Engineer: This site on a DUF3990 domain-containing protein from Longimicrobium mixes aromatic side chains with charges of both signs. How does a small helical binder cover the greasy parts while satisfying the polar groups between them?

The target sequence is: MLFPPPPWTNGPIRLYHGTGLASATEILATGVVVSRGRPGTDFGPGFYTTTLERQAQTWAYEQADRDNAPAAVVALDLSREDLAGLATLSFVRGDFAAEDFWSFVVHCRLALDGGHARWGGNKLYDVVAGPVSSFWKQRLLIANVDQISFHSFAAQNILNAAPKEISWISNR

The starting 63-residue minibinder is: MSLVEQFAEFTEKIIYGELTPEETHRIFKELERAFREDKTLSEEDRKIIKEYIEDVYNYLFPN

Predicted complex (target, then binder):
């Protein structure tokens, strides 16, 4: 192998959340509140993360502009065992023809029924993972980026148990 | 290049990851300002640009 990855250890997964510095500081001090998620998002109201820190930085700039504050990224180290206990909906494809994915995104973005449901009821998935598709009206993905959203109180508890740090702050 | 074409090019660069986070933020604010200040835009062009702005905003502010 010319570019060997690190060995698989089943260790924590590092996820990144982009926001304004004030909100990042509050998350470290008092924790995540998933119910503060805004409607009209790809996977519905929740706490959004990505495996790509650069993407979290992009998200952080817009929130920081609204807050008139520096942009910041919170890194969270989530236990894979804890995540395995959560009900997760995963989307692998998000190309133009991925009807299941786009049906879900359109439903959530239109805030129908306050997001998503499983088992034929109003119960939310704890976690949704998939491509980033904020250009949803055109069925356009952002290349090589993921998002992982957290929606339930059970997910919130796992987020709040995870080690956290501010991994990046923008220059003023 | 027309303002409509500038928004289209910007959107394409976002999709293919060609911009840094700082560049993305700065260029979007510059384009938004240009849209607010240009009083010569047709009604059709204004509608198209508003749709681009909404799409970029949904991307930049998903949470």
């Amino acid at each position: 192998m010319l570019f060997p990855p690190p060995p698989w250890t089943n260790g924590p997964i590092r996820l990144y959340h982009g926001t304004g510095l004030a909100s990042a500081t509050e998350i470290l001090a008092t924790g995540v509140v998933v119910s503060r998620g805004r409607p009209g998002t790809d996977f519905g109201p929740g706490f959004y993360t990505t495996t790509l820190e650069r993407q979290a930085q992009t998200w952080a700039y817009e929130q920081a502009d609204r807050d008139n504050a520096p942009a910041a990224v919170v890194a969270l180290d989530l236990s894979r065992e804890d995540l395995a206990g959560l009900a997760t909906l995963s989307f692998v494809r998000g190309d133009f023809a991925a009807e299941d994915f786009w049906s879900f995104v359109v439903h959530c973005r239109l805030a129908l029924d306050g997001g998503h449901a499983r088992w034929g009821g109003n119960k939310l998935y704890d976690v949704v993972a998939g491509p980033v598709s904020s250009f949803w009206k055109q069925r356009l993905l952002i290349a090589n980026v993921d998002q992982i959203s957290f929606h339930s109180f059970a997910a919130q508890n796992i987020l709040n148990a995870a080690p956290k740090e501010i991994s990046w702050i923008s220059n003023r | 290049m027309s303002l409509v074409e500038q928004f289209a090019e910007f959107t394409e660069k976002i999709i293919y990851g060609e911009l840094t986070p700082e560049e993305t933020h700065r260029i979007f604010k510059e384009l938004e300002r240009a849209f607010r200040e240009d009083k010569t835009l047709s009604e059709e062009d204004r509608k198209i640009i508003k749709e681009y702005i909404e799409d970029v905003y949904n991307y930049l502010f998903p949470n």

Analyst: All structures and outcomes here are computed, and none is measured. Binder helix 1 rests against target F135, helix 2 lies along the target helix bearing Y61 and D65, and helix 3 and the tail reach toward target R38, W59 and R109. Each step is compared with the reference, the best design so far.

Engineer: What does P21->Y do, early in binder helix 2?

Analyst: It ranks lower. The proline nestles against target R54, Q57, T58 and Y61. With tyrosine, the binder cannot be placed reliably, so there are no new contacts to interpret. The larger ring may not fit.

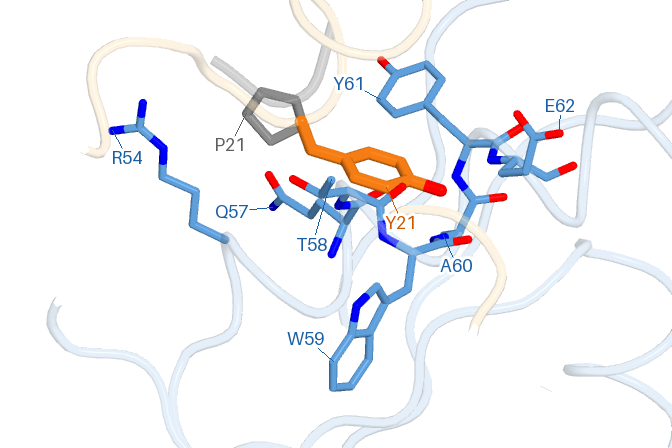
P21->Y overlaid on the reference pose near target R54, Q57, T58 and Y61, with the old side chain gray, the new one orange and target residues blue. Only one of the repeated predictions is pictured each time, with dashes for its possible hydrogen bonds; the text goes by what most predictions agree on, which may be fewer bonds.

Engineer: And the more flexible P21->Q?

Analyst: This underperforms in silico too, again without a dependable binding geometry. Glutamine can bend and form hydrogen bonds, but apparently that cannot replace proline's compact ring.

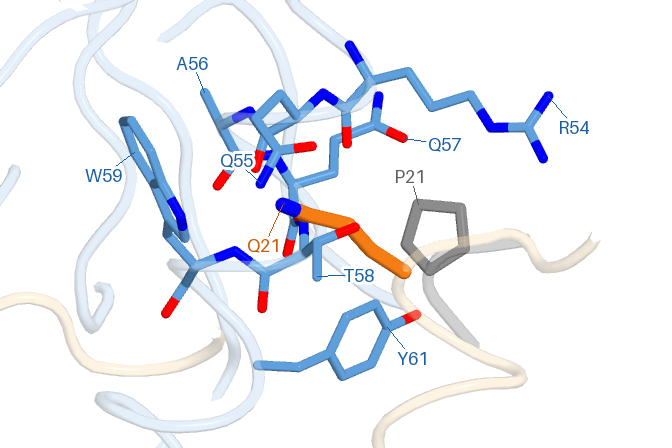
P21->Q overlaid on the reference pose near target R54, Q57, T58 and Y61.

Engineer: What about N58->D in helix 3?

Analyst: It is predicted to be strongly beneficial and becomes the reference. Asparagine simply lies against target R109. Aspartate keeps that contact and adds a salt bridge and a backbone hydrogen bond to it, while also touching and hydrogen bonding to target W136. The shape hardly changes, so the gain probably comes from a carboxylate that suits both the positive arginine and the tryptophan's NH.

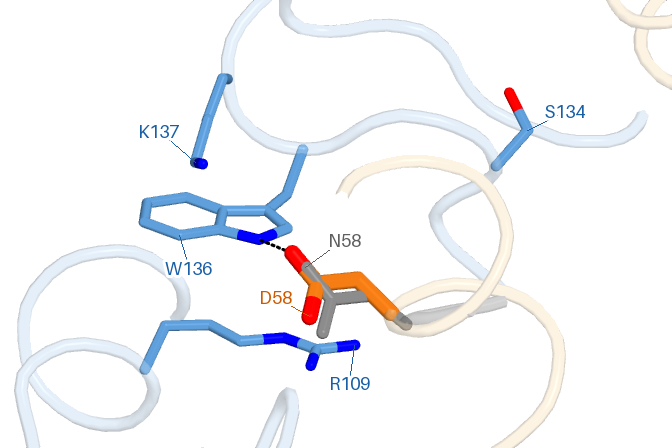
N58->D beside target R109 and W136.

Engineer: How does D55->E fare, a turn earlier?

Analyst: It ranks lower. Aspartate touches target F135 and forms a salt bridge with target K137. Glutamate contacts both and gains a hydrogen bond to target Q138, but loses the salt bridge. The extra carbon may carry the charge out of position.

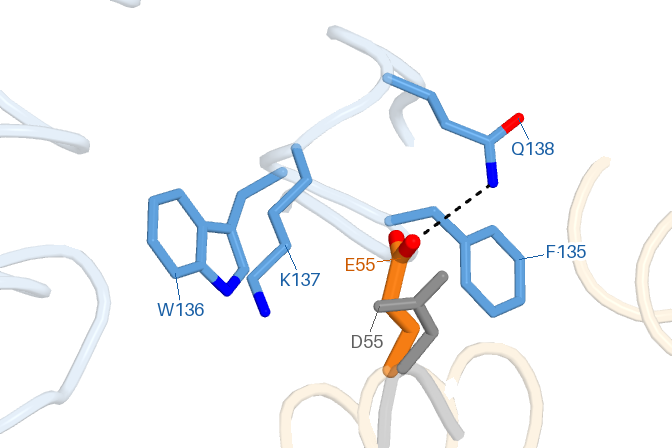
D55->E beside target F135, K137 and Q138.

Engineer: And L19->Q, in the binder's first loop?

Analyst: It is predicted to be strongly deleterious. Leucine only grazes target R54, yet with glutamine the placement of the binder becomes uncertain. So little contact cannot explain the loss. Perhaps the leucine supports the binder's own fold.

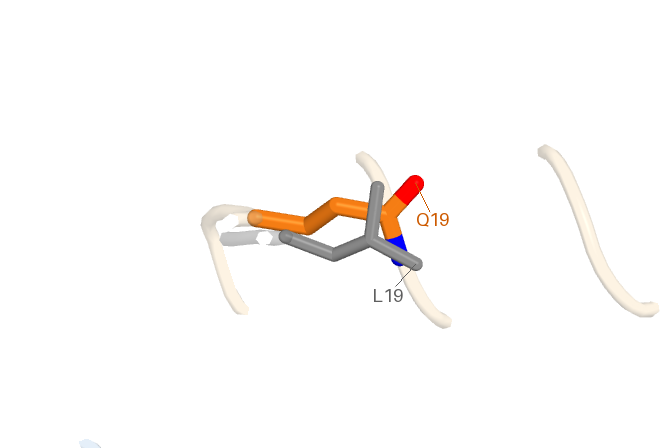
L19->Q, with no target residue near enough to be drawn.

Engineer: What happens with P62->N in the tail?

Analyst: It outperforms the reference in silico and is carried forward with binder D58. Proline leans on target W59. Asparagine instead sits against target D42 and hydrogen bonds to that residue's backbone and to target R109 and Q147. An amide both donates and accepts, which likely suits this polar corner. The design improves even though binder D58 loses its salt bridge to R109.

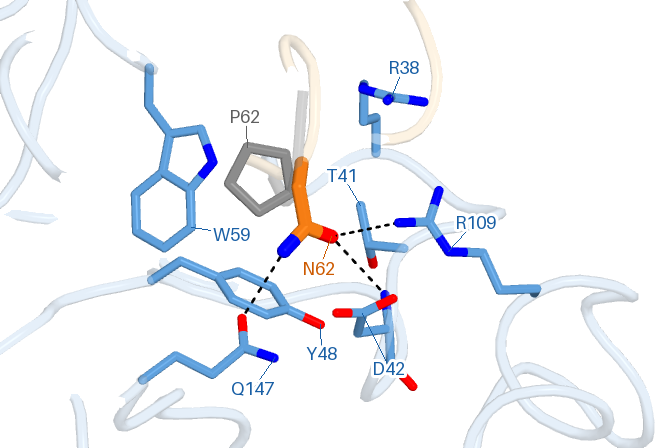
P62->N among target D42, W59, R109 and Q147.

Engineer: What does a small side chain do in helix 2, with P21->S?

Analyst: It ranks far lower. The proline's contacts with target R54, Q57, T58 and Y61 give way to an unreliable arrangement. Serine is small, so excess bulk cannot be the whole explanation at this position.

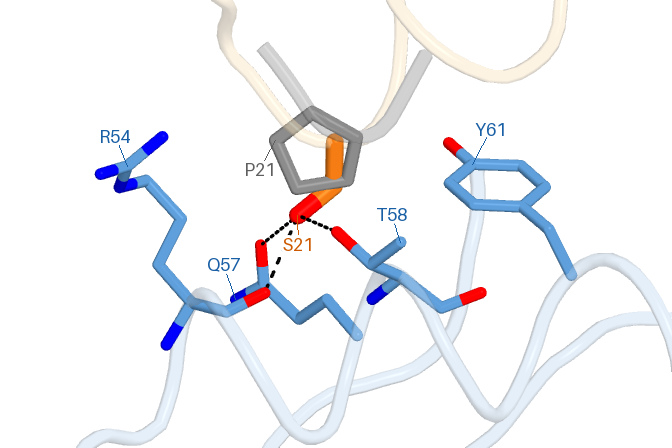
P21->S near target R54, Q57, T58 and Y61.

Engineer: And the hydrophobic P21->L?

Analyst: It underperforms badly in silico, with no trustworthy placement either. Nonpolar character seems insufficient. Proline also restricts the backbone and suits the first turn of a helix, which may help position this one.

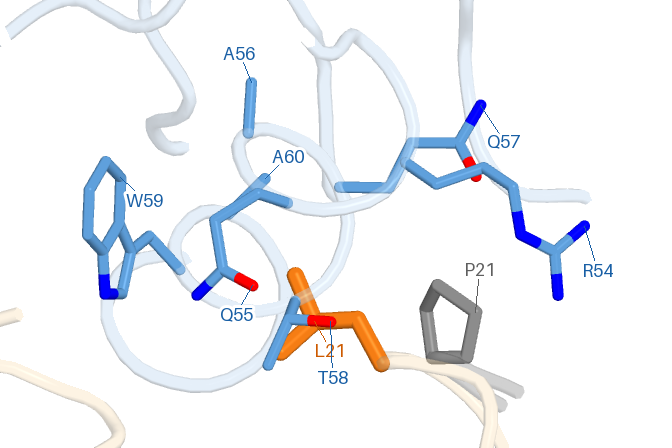
P21->L overlaid on the reference pose near target R54, Q57 and T58.

Engineer: How about I15->V in helix 1?

Analyst: It is predicted to be neutral, so isoleucine stays. Isoleucine reaches target F135 and L140, whereas valine, one carbon shorter, reaches only F135. The L140 contact appears dispensable.

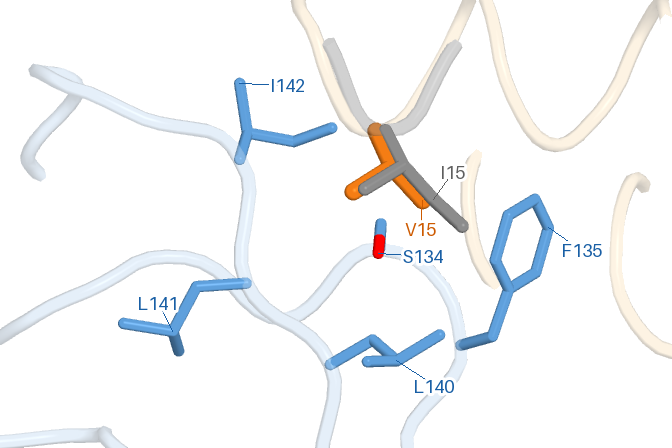
I15->V beside target F135 and L140.

Engineer: What does reversing a charge with D58->K do?

Analyst: The design ranks far lower. Aspartate hydrogen bonds to target W136 and, through the backbone, to target R109. With lysine, no credible complex emerges. Its positive charge would plausibly repel R109, and it cannot accept a hydrogen bond from the tryptophan.

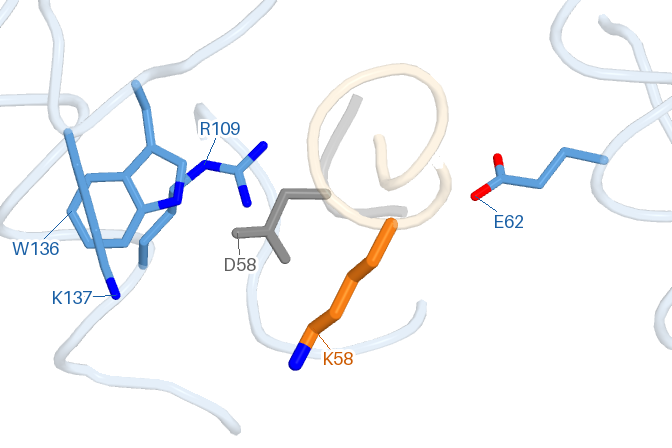
D58->K near target R109, W136 and K137.

Engineer: And F61->S, at the end of helix 3?

Analyst: It ranks far higher and joins binder D58 and N62 in the reference. Phenylalanine lies against target R38, E62 and R66, with a backbone hydrogen bond to R38. Serine keeps only that bond. Elsewhere, binder H25 loses its close fit against target D65, binder K29 its salt bridge to target E62, and binder N62 its hydrogen bond to target R109. These losses do not explain the gain, though a large nonpolar ring may be poorly suited to such charged neighbors.

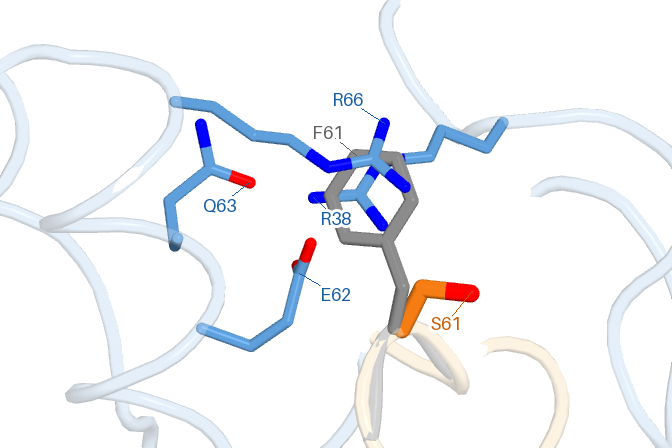
F61->S near target R38, E62 and R66.

Engineer: What comes of H25->I in helix 2?

Analyst: It is predicted to be strongly deleterious. Histidine rests against target Y61 and hydrogen bonds to target D65. Isoleucine touches Y61 and target E62 but cannot make that bond, which probably matters beside two acids. Binder D55 gains a hydrogen bond to target Q138, and binder Y57 trades its E62 contact for a hydrogen bond to target R66, without making up the difference.

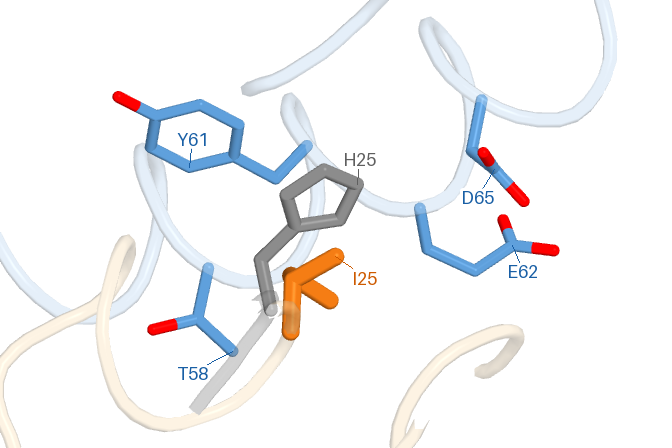
H25->I beside target Y61, E62 and D65.

Engineer: And P21->F?

Analyst: It ranks far lower, leaving the binder's position unresolved. As with tyrosine, an aromatic ring does not stand in for proline against target R54, Q57, T58 and Y61.

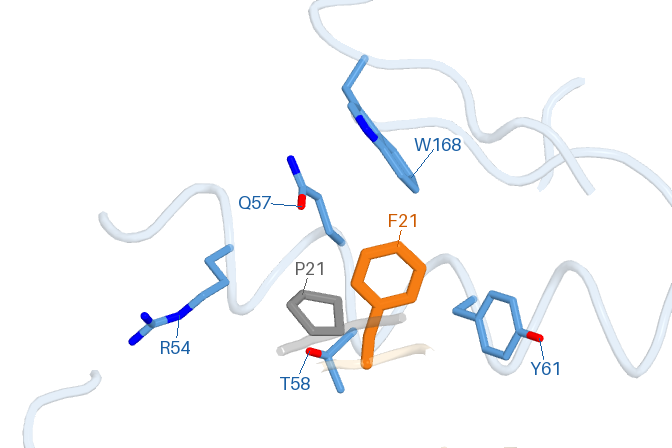
P21->F near target R54, Q57, T58 and Y61.

Engineer: What if the tail loses a side chain, with N62->G?

Analyst: That underperforms in silico. Asparagine now hydrogen bonds to target Q147 and to both the side chain and backbone of target D42, while touching target R109. Glycine just brushes target T41, Y48 and R109. Binder S61 gains a hydrogen bond to target R66 and binder N63 meets target Y48, but the amide's network seems worth more.

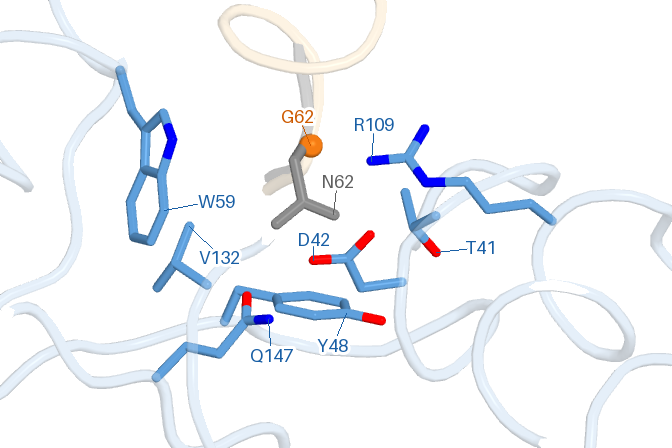
N62->G near target T41, D42, Y48, R109 and Q147.

Engineer: How does I15->V behave in the current reference?

Analyst: It again ranks about level and is not adopted. Valine keeps the contact with target F135 and gives up target L140, so the tolerance persists with serine at binder position 61.

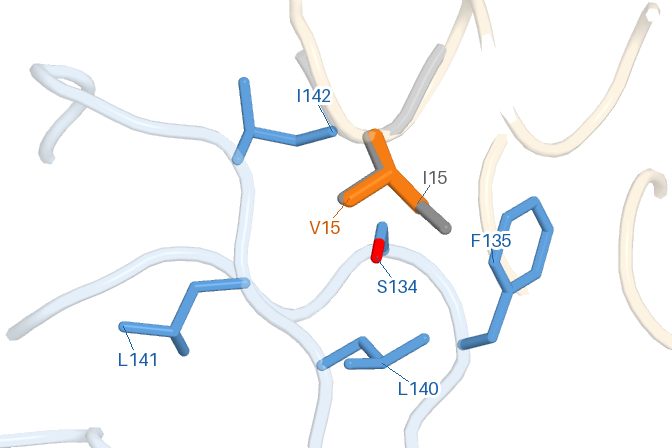
I15->V next to target F135 and L140.

Engineer: What about P21->G?

Analyst: It ranks lower, although the complex can still be modelled. Glycine skims target T58 and Y61 and no longer reaches target R54 or Q57. Binder G17 gains a backbone hydrogen bond to R54, binder E22 meets Y61, and binder D55 bonds to target Q138, while binder I15 leaves target L140. The interface adjusts, but presumably misses proline's shape and rigidity.

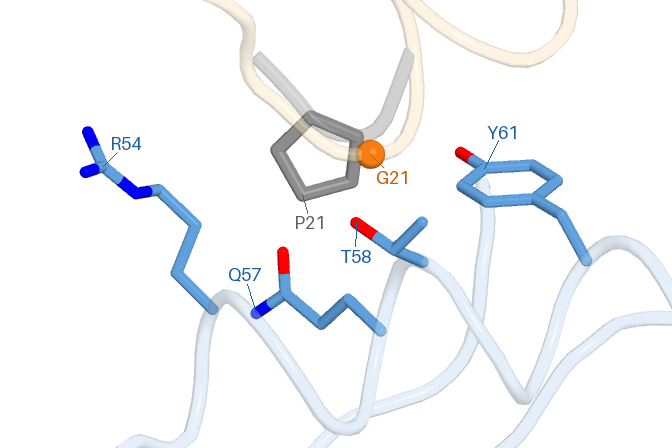
P21->G near target R54, Q57, T58 and Y61.

Engineer: And E54->M in helix 3?

Analyst: The swap is predicted to be neutral, and glutamate stays. Its salt bridge with target K137 gives way to a faint contact from methionine. That ion pair apparently adds little, as is common where water competes for the charges.

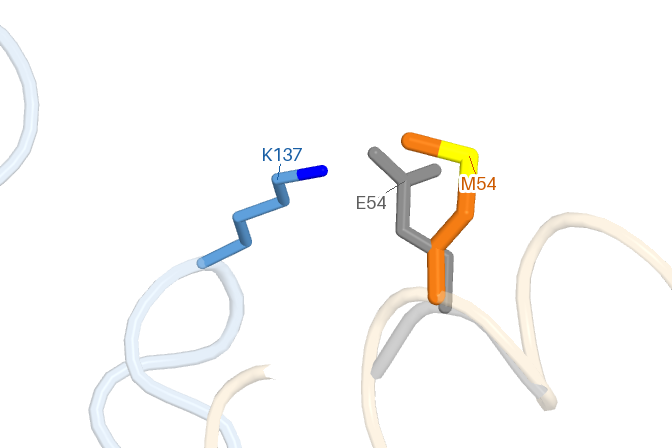
E54->M beside target K137.

Engineer: What does D58->V do?

Analyst: It is predicted to be deleterious. Valine makes only glancing contact with target R109 and W136, losing the hydrogen bonds to both. Binder N62 regains its bond to R109, while binder E54 loses its salt bridge to target K137. Together with asparagine and lysine, this suggests the position favors a negatively charged hydrogen bond acceptor.

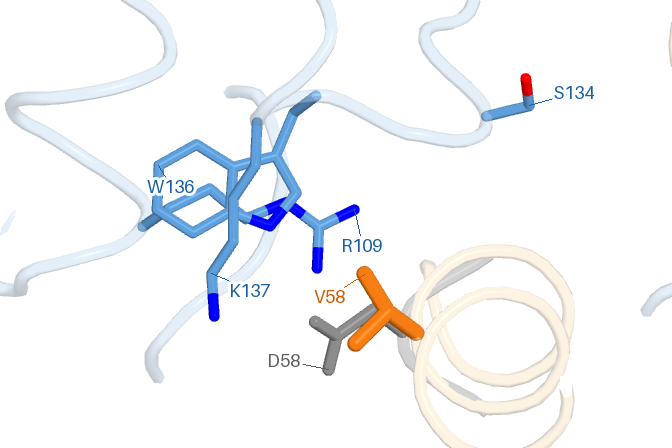
D58->V near target R109, W136 and K137.

Engineer: And N62->S?

Analyst: It ranks lower. Serine lies against target W59, as proline did, and lacks asparagine's hydrogen bonds to target D42 and Q147. Binder S61 again picks up target R66, but a short hydroxyl probably cannot span the partners that the amide links.

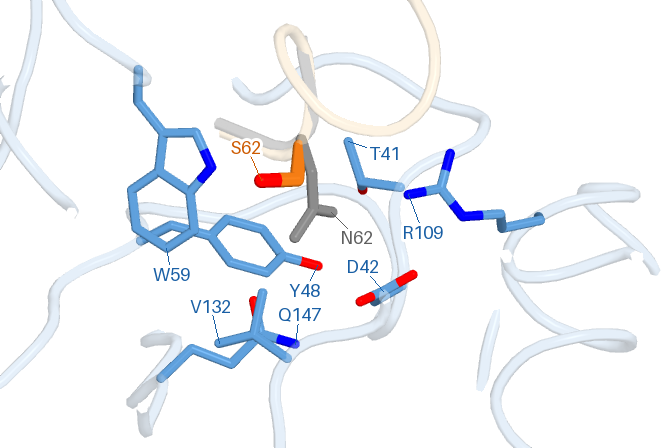
N62->S near target D42, W59, R109 and Q147.

Engineer: Which design comes out best overall?

Analyst: The one carrying N58->D/F61->S/P62->N, which ranks far higher than the start and has a confidently predicted interface.

Its sequence is: MSLVEQFAEFTEKIIYGELTPEETHRIFKELERAFREDKTLSEEDRKIIKEYIEDVYDYLSNN

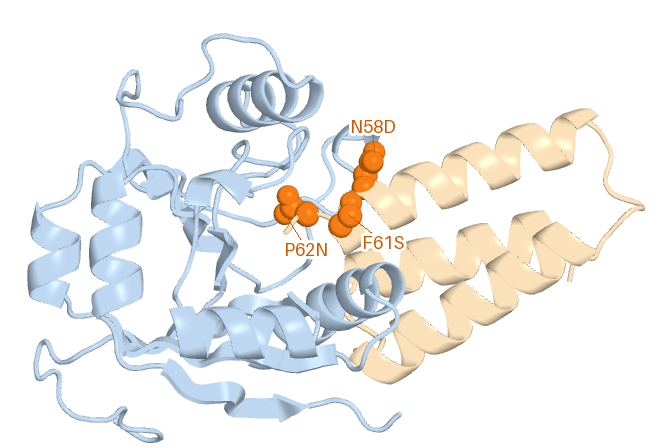
The whole final complex, with the target pale blue, the binder pale orange and the side chains that differ from the start as orange spheres.

Engineer: So what does this target want from a binder?

Analyst: The predictions favor a polar end to helix 3 and the tail: aspartate at binder position 58 beside target R109 and W136, serine rather than phenylalanine at 61 near target R38, and asparagine at 62 linking target D42 and Q147. In helix 2 they favor proline at 21 over every alternative tried, and histidine at 25 to bond with target D65. Binder L19 and the short acid D55 are also best kept.

Binder T11, I14, I15, D55 and V56 surround target F135, and binder Y59 hydrogen bonds to target Q55 and W59, though of these only I15 and D55 are varied. Valine is tolerated at binder position 15, as is methionine at 54. The predictions argue against a positive or nonpolar side chain at 58, a shorter one at 62, and trading the hydrogen bond at 25 for hydrophobic contact.